# Reading mutations in a minibinder for a Streptomyces DsbA family protein

The target is a DsbA family protein from Streptomyces.

Target sequence: MNDSSSPAPSPVVLDVWCELQCPDCRTALGDLDALRERYGERLDIRLRHFPLEKHKHAFAAAQAAEEALAQGKGWEYVRAVLDRAEELDRAGEPLLVAVAGELGLDAEEFDTALVDGRHILIVDADQAEGKALKVTGTPTYVIGGERLDGGKSQEGLRTRVEEIADRLLAG

Starting binder sequence: VKKLSREEIAEIIREYAKMWPDLSETGKGIMKANSLRMLRVYGADEPEVVKALERVFDNENIEEGVQEFLRILLR

A model of the two together, with the target as the first chain:
């Protein structure tokens, strides 16, 4: 990173509307890894919650992901839960706490966070914003004002994100 | 498993009342379900307390509903 006298530009933001019982969100993680490798801190990849009504544990999982983010392992937690989405469907909230413990998170604080509602407003607000932006499925990417729907096909999606990111970083 | 006291449960319900105006209908439903689960998990689910909690979320003035619930919860 060059040490110039000018302040560094703000990173380009990639919002990823995601749901932790969604198989397509699991598939998208590889593309997100590639984007992190290519752009580093110049691209800020943000988790945005869009719990799907058909997945009965999705809202609880979104709250859990917010607690994991607060404890510094947000995306690692998201990956671990997505890897076990079928198990989550059967086991519910006990799995969410178990995954937190396996990652070395503060399990007692995590257990309390799932009950005391500290993240309800954040998850609810993300879902409402997604609806206002016409998000209808997950994953959906928003970058540079452009909405990219990955829920039906992810082919070419990373390339389009890269095109937008490169343009914004150049300009 | 962390145990919540009735006083800690009361504080959580007060915070819920502050959030309520900003929640969507979906968020309100989740808050109701979360509140009932909290009572069951922490052994505060006597029928009188559960009924009082259910009335909180049906009250036109949620703060009044919360005060009545807290009176019952904390005896």
């Amino acid at each position: 990173m060059n040490d110039s006298s000018s302040p560094a530009p703000s990173p380009v933001v990639l919002d990823v509307w995601c749901e932790l019982q969604c198989p397509d969100c699991r598939t998208a993680l590889g593309d997100l890894d590639a984007l992190r490798e290519r752009y580093g801190e110049r691209l800020d990849i943000r988790l945005r919650h869009f719990p799907l009504e058909k997945h009965k544990h999705a809202f609880a999982a979104a709250q859990a992901a917010e607690e994991a983010l607060a404890q510094g392992k947000g995306w690692e937690y998201v990956r671990a839960v997505l890897d076990r989405a079928e198990e989550l469907d059967r086991a519910g909230e006990p799995l969410l706490v178990a995954v937190a413990g396996e990652l070395g998170l503060d399990a007692e604080e995590f257990d309390t966070a799932l009950v005391d509602g500290r993240h309800i407003l954040i998850v609810d607000a993300d879902q409402a914003e997604g609806k206002a932006l016409k998000v209808t499925g997950t994953p959906t990417y928003v970058i540079g004002g452009e909405r990219l729907d990955g829920g039906k096909s992810q082919e070419g999606l990373r390339t389009r994100v890269e095109e937008i990111a490169d343009r914004l970083l150049a300009g | 498993v962390k145990k919540l006291s009735r006083e800690e449960i009361a504080e959580i319900i007060r915070e819920y009342a502050k959030m309520w105006p900003d929640l969507s209908e979906t968020g309100k439903g989740i808050m109701k379900a979360n509140s009932l689960r909290m009572l069951r998990v922490y052994g505060a689910d006597e029928p009188e307390v559960v009924k009082a909690l259910e009335r909180v979320f049906d009250n036109e003035n949620i703060e009044e509903g919360v005060q009545e619930f807290l009176r019952i919860l904390l005896r």

All structures and binding effects described here are computed predictions, not measurements.

## 1. L23A/I30L

What does L23A/I30L do to the starting binder, our first template?

Result: It is predicted to weaken binding. In the template, loop residue L23 rests against target L121 and D124, while I30 in helix 2 meets target F59. The mutant cannot be placed reliably on the target, so its contacts are unknown. Alanine probably gives up nonpolar contact, and leucine may fit F59 differently, but either mutation could be responsible. The template stays.

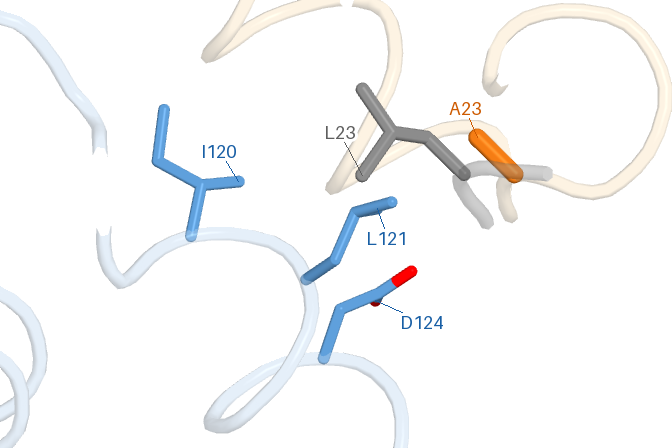
L23A beside target I120, L121 and D124, with the old side chain gray, the new one orange and target residues blue. Only one of the repeated predictions is pictured each time, with dashes for its possible hydrogen bonds; some don't hold up in repeat predictions, and the text doesn't count them.

## 2. Y16H/M19Q

How does the binder respond to Y16H/M19Q, both in helix 1?

Result: This mutant is expected to be a much stronger binder. Y16 hydrogen-bonds to the backbone of target V115 and lies against D116 and G117, whereas the smaller H16 bonds to the backbone of target D116. M19 only grazes target G117, while Q19 settles against target L121.

Elsewhere, binder V1 meets target D111, and binder K2 gains a salt bridge to target E109 and a backbone hydrogen bond to T112. Binder I12 loses contact with target D116. Such scattered changes suggest that the binder sits differently, though neither mutation can be credited alone. This mutant becomes the template.

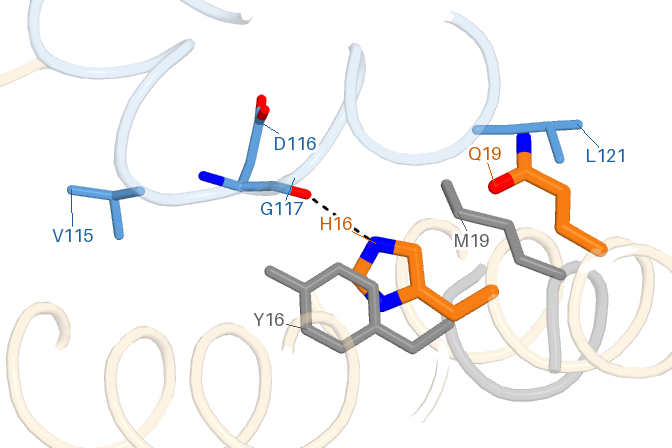
Y16H/M19Q with target V115, D116, G117 and L121.

## 3. K2N/N34M

What follows from K2N/N34M, in the N-terminal loop and helix 2?

Result: Predicted binding is about unchanged. N2 still touches target E108 but lacks lysine's salt bridge to E109 and backbone bond to T112, and binder V1 leaves target D111. Meanwhile, M34 keeps the contact N34 makes with target I120 and also reaches Q63, V115 and G117. The longer, flexible side chain may offset the losses at the terminus. Neither mutation is kept.

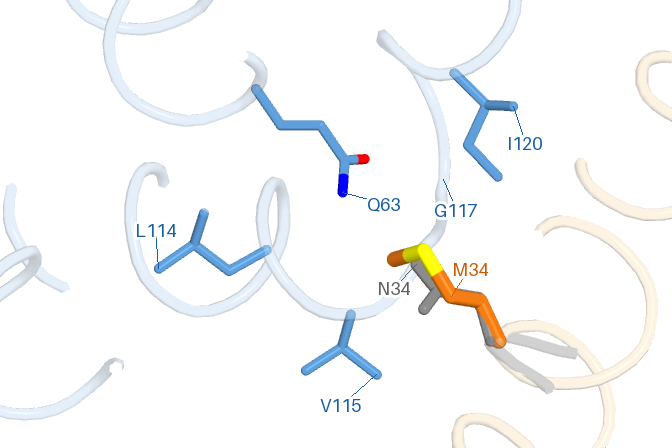
N34M with target Q63, L114, V115, G117 and I120.

## 4. Q19L/T26N

How does Q19L/T26N, which changes helices 1 and 2, compare with the template?

Result: It is predicted to diminish binding sharply. L19 lies against target L121, just as Q19 does. T26 only brushes target E53 and D124, and N26 is similarly peripheral, near target F59 and Q127. These contacts do not explain so large a loss. The template is retained.

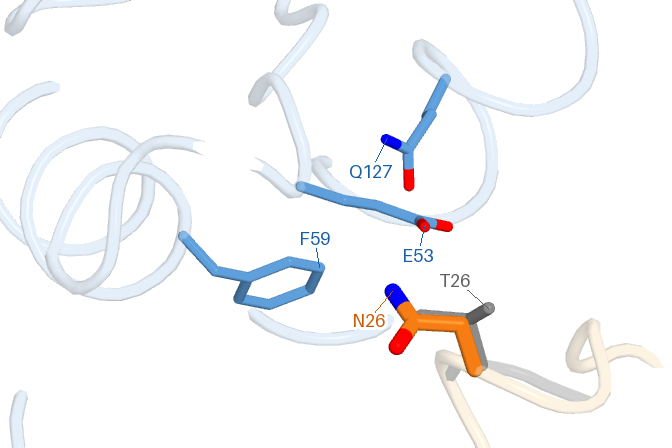
T26N with target E53, F59 and Q127.

## 5. S24T/M31R

What happens with S24T/M31R, in helix 2 and the loop before it?

Result: The pair is predicted to strengthen binding. T24 preserves serine's backbone and side-chain hydrogen bonds to target D124 and, with its extra methyl group, also nestles against that residue. R31 keeps methionine's contact with target I120 and adds a hydrogen bond to the backbone of target G117. Arginine plausibly suits this spot because it has a nonpolar stem and a hydrogen-donating tip.

Binder V1 also gains contact with target T112 and V115, and binder I12 returns to target D116. The share owed to each mutation is unknown, and both enter the template.

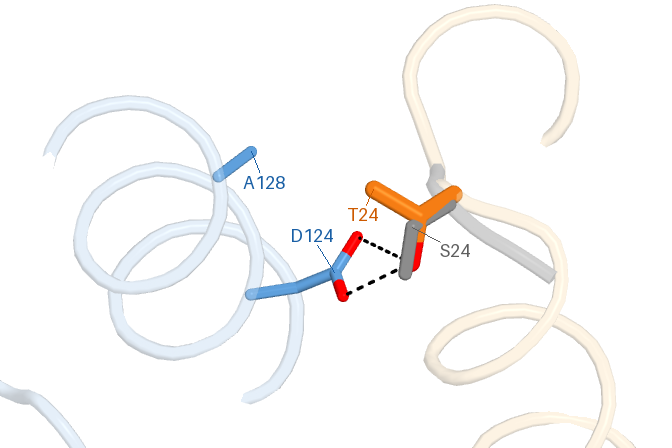
S24T with target D124 and A128.

## 6. H16K/L23Y

What would you expect of H16K/L23Y, in helix 1 and the following loop?

Result: The mutant is expected to be a far weaker binder. No dependable bound arrangement emerges, so only the template offers clues. There, H16 bonds to the backbone of target D116, and L23 fits against target L121 and D124. A flexible lysine may not reproduce histidine's geometry, and tyrosine may be too bulky for leucine's place. Both mutations are dropped.

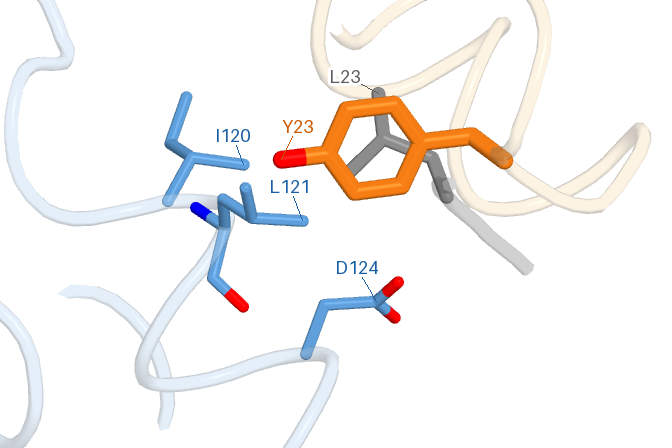
L23Y, overlaid on the template's pose, with target I120, L121 and D124.

## 7. G27H/N34M

How does helix 2 take G27H/N34M?

Result: This pair is predicted to weaken binding greatly. In the template, the backbone of G27 hydrogen-bonds to target D124, while N34 bonds to the backbone of target V115 and touches I120. The mutant's placement is uncertain. Since mutant 3 tolerates N34M, albeit on an earlier template, suspicion falls on G27H: a ring in place of glycine could block the close approach to D124. The template stands.

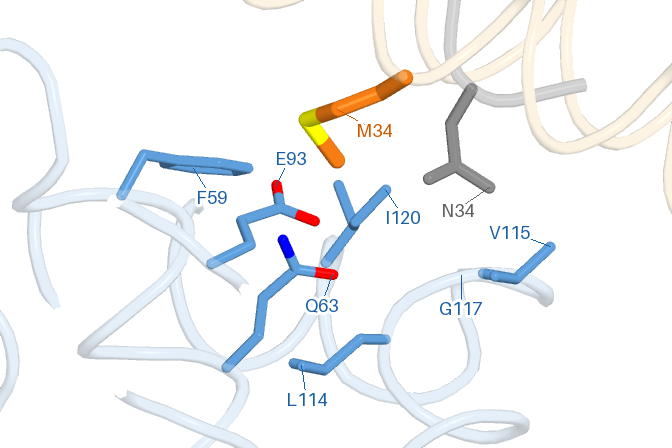
N34M with target F59, Q63, E93, L114, V115, G117 and I120.

## 8. V1M/M38F

What is the effect of V1M/M38F, at the N-terminus and in helix 2?

Result: A much weaker binder is expected. Template V1 touches target D111, T112 and V115, and M38 covers target V115 and D116, so both mutations fall around the same target valine. The mutant has no trustworthy bound structure. A longer residue at position 1 or a rigid ring at 38 might crowd this helical patch. Neither is carried forward.

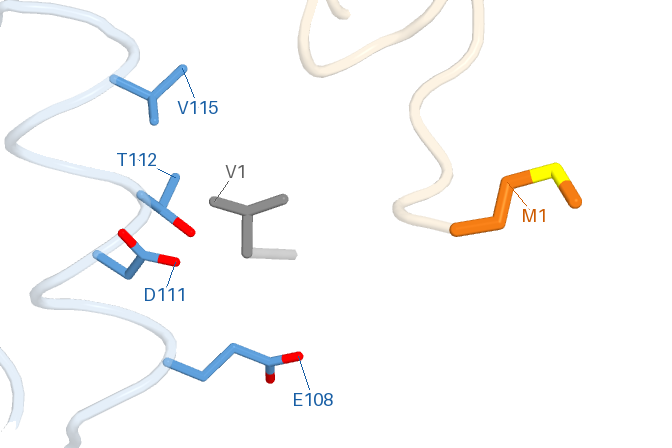
V1M, overlaid on the template's pose, with target E108, D111, T112 and V115.

## 9. G27N/I30T

Where does G27N/I30T, within helix 2, leave the binder?

Result: It is predicted to diminish binding severely. The new contacts cannot be read with confidence. Asparagine adds a side chain where the G27 backbone approaches target D124, and threonine puts a smaller, polar group where I30 meets target F59 and I120. Crowding, lost hydrophobic contact or both could account for the outcome. The template is unchanged.

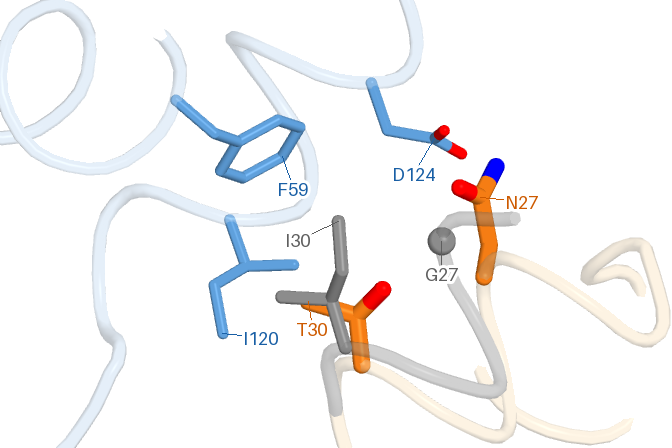
G27N/I30T, overlaid on the template's pose, with target F59, I120 and D124.

## 10. V1M/M38G

What if the binder instead carries V1M/M38G?

Result: This too is predicted to weaken binding greatly, and the binder's position is unresolved. Glycine removes the side chain that covers target V115 and D116, and it may also loosen helix 2. It is tempting to conclude that position 38 needs methionine's size, but mutants 8 and 10 share V1M, which could underlie both losses. The template keeps V1 and M38.

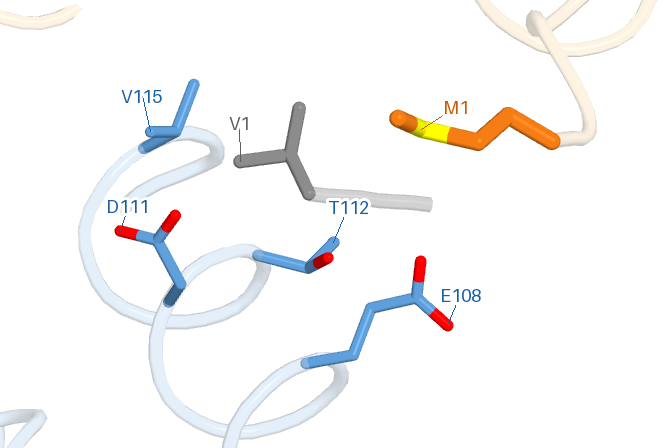
V1M, superimposed on the template's pose, near target E108, D111, T112 and V115.

## 11. K2F/G27H

How does K2F/G27H fare, with new rings in the N-terminal loop and helix 2?

Result: The mutant is expected to bind far more weakly. No reliable complex is obtained. Phenylalanine cannot replace the salt bridge from binder K2 to target E109, but mutant 3 loses that bridge at no net cost. The likelier cause is histidine obstructing the approach to target D124, in line with mutants 7 and 9, although G27 is never changed alone. Both mutations are set aside.

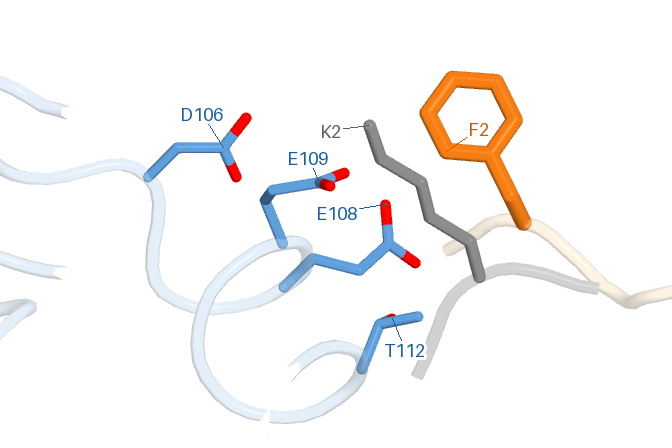
K2F, overlaid on the template's pose, with target D106, E108, E109 and T112.

## 12. V1K/V41W

What comes of replacing two binder valines in V1K/V41W?

Result: Binding is predicted to stay about the same. K1 gives up valine's contacts with target D111, T112 and V115 and only skims E108. Binder K2 also loses its hold on target E108, E109 and T112. In helix 2, W41 leans on target V115 as V41 does. Either the terminal contacts contribute little, or the larger tryptophan makes up for them. The template is not replaced.

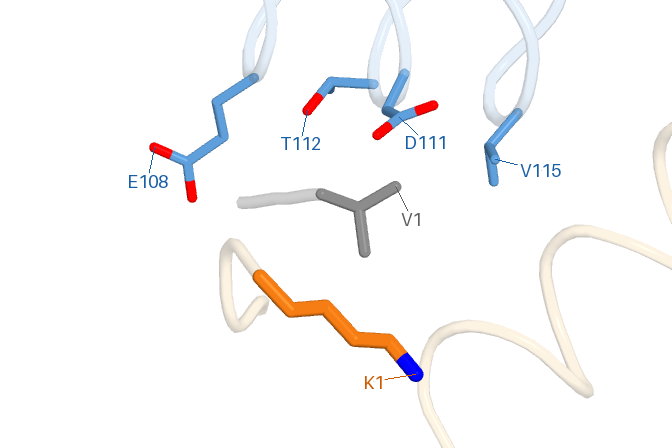
V1K with target E108, D111, T112 and V115.

## 13. R31K/N34E

What does R31K/N34E do on neighbouring turns of helix 2?

Result: It is predicted to diminish binding steeply. In the template, R31 and N34 both touch target I120 and hydrogen-bond to the target backbone, at G117 and V115 respectively. The mutant cannot be positioned with any certainty. Lysine may lack arginine's reach, while charged glutamate cannot donate a hydrogen bond and may be repelled by this acidic surface. Neither mutation is adopted.

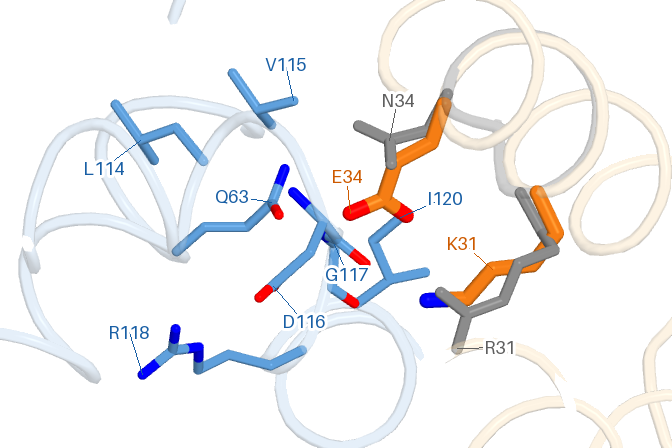
R31K/N34E, overlaid on the template's pose, with target Q63, L114, V115, D116, G117, R118 and I120.

## 14. K2L/N34Y

How does the binder behave with K2L/N34Y?

Result: It is expected to be a much weaker binder. L2 makes only glancing contact with target E109 and T112, where lysine forms a salt bridge and a backbone hydrogen bond. Y34 bonds to target E93 in place of asparagine's contacts with V115 and I120. Binder I12 also parts from target D116, and binder M38 from target V115, which suggests poorer seating along that target helix. The template remains.

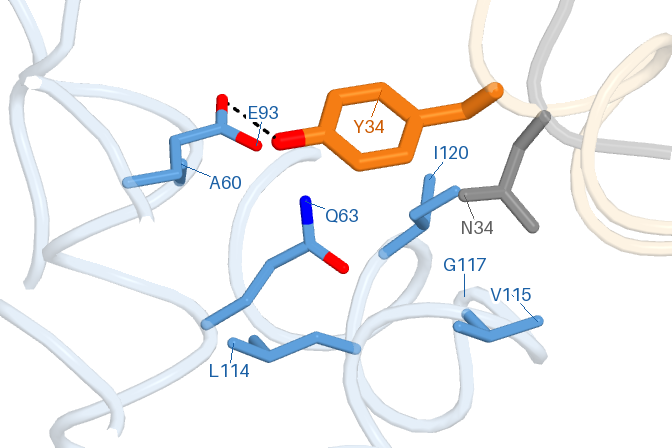
N34Y with target A60, Q63, E93, L114, V115, G117 and I120.

## 15. D22S/N34Y

What happens when the same tyrosine appears in D22S/N34Y?

Result: Little change in binding is predicted. Position 22, in helix 1, stays at the fringe near target L121. Y34 loses asparagine's bond to target V115 but keeps contact with I120, lies against Q63 and G117, and hydrogen-bonds to Q63. Binder R37 gains a bond to the backbone of target L114. Tyrosine can evidently be accommodated, so the loss in mutant 14 may reflect K2L or that particular pairing. The template is kept.

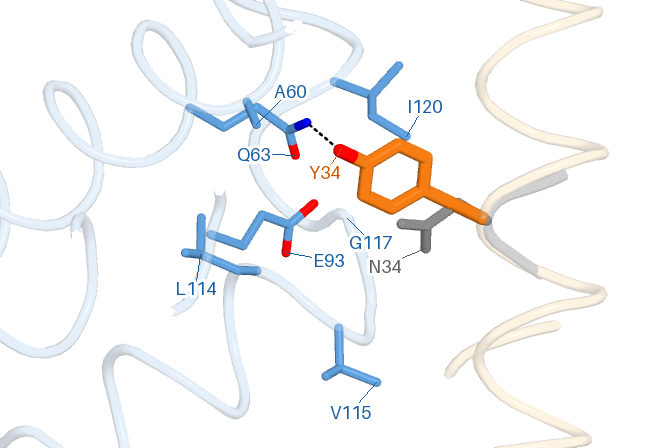
N34Y among target A60, Q63, E93, L114, V115, G117 and I120.

## What this target wants from a binder

The best design is mutant 5, which carries Y16H/M19Q/S24T/M31R and is expected to be a much stronger binder than the start.

Final binder sequence: VKKLSREEIAEIIREHAKQWPDLTETGKGIRKANSLRMLRVYGADEPEVVKALERVFDNENIEEGVQEFLRILLR

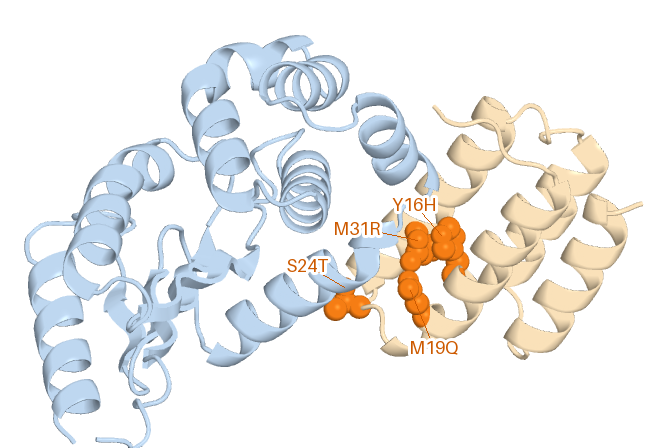
The final complex, with the target pale blue, the binder pale orange and the side chains of Y16H/M19Q/S24T/M31R as orange spheres.

The predictions favor hydrogen bonds to the target backbone from V115 to G117, supplied by binder N34, H16 and R31. They also favor a close approach to target D124, with a small hydroxyl side chain at binder position 24 and glycine at 27.

Around these bonds, the favored design covers the target's nonpolar residues: binder Q19 and L23 meet L121, binder I30 meets F59 and I120, and binder M38 and V41 meet V115. Positive side chains at binder positions 37 and 2 pair with target E93 and E109, though the latter bridge can be lost without a net predicted cost. In some pairings, position 34 accepts methionine or tyrosine, and position 41 accepts tryptophan.

Because every mutant changes two residues, the warnings apply to combinations. The predictions disfavor those that replace binder G27, resize L23, alter I30, or change V1 and M38 together, as well as Q19L/T26N, R31K/N34E and K2L/N34Y.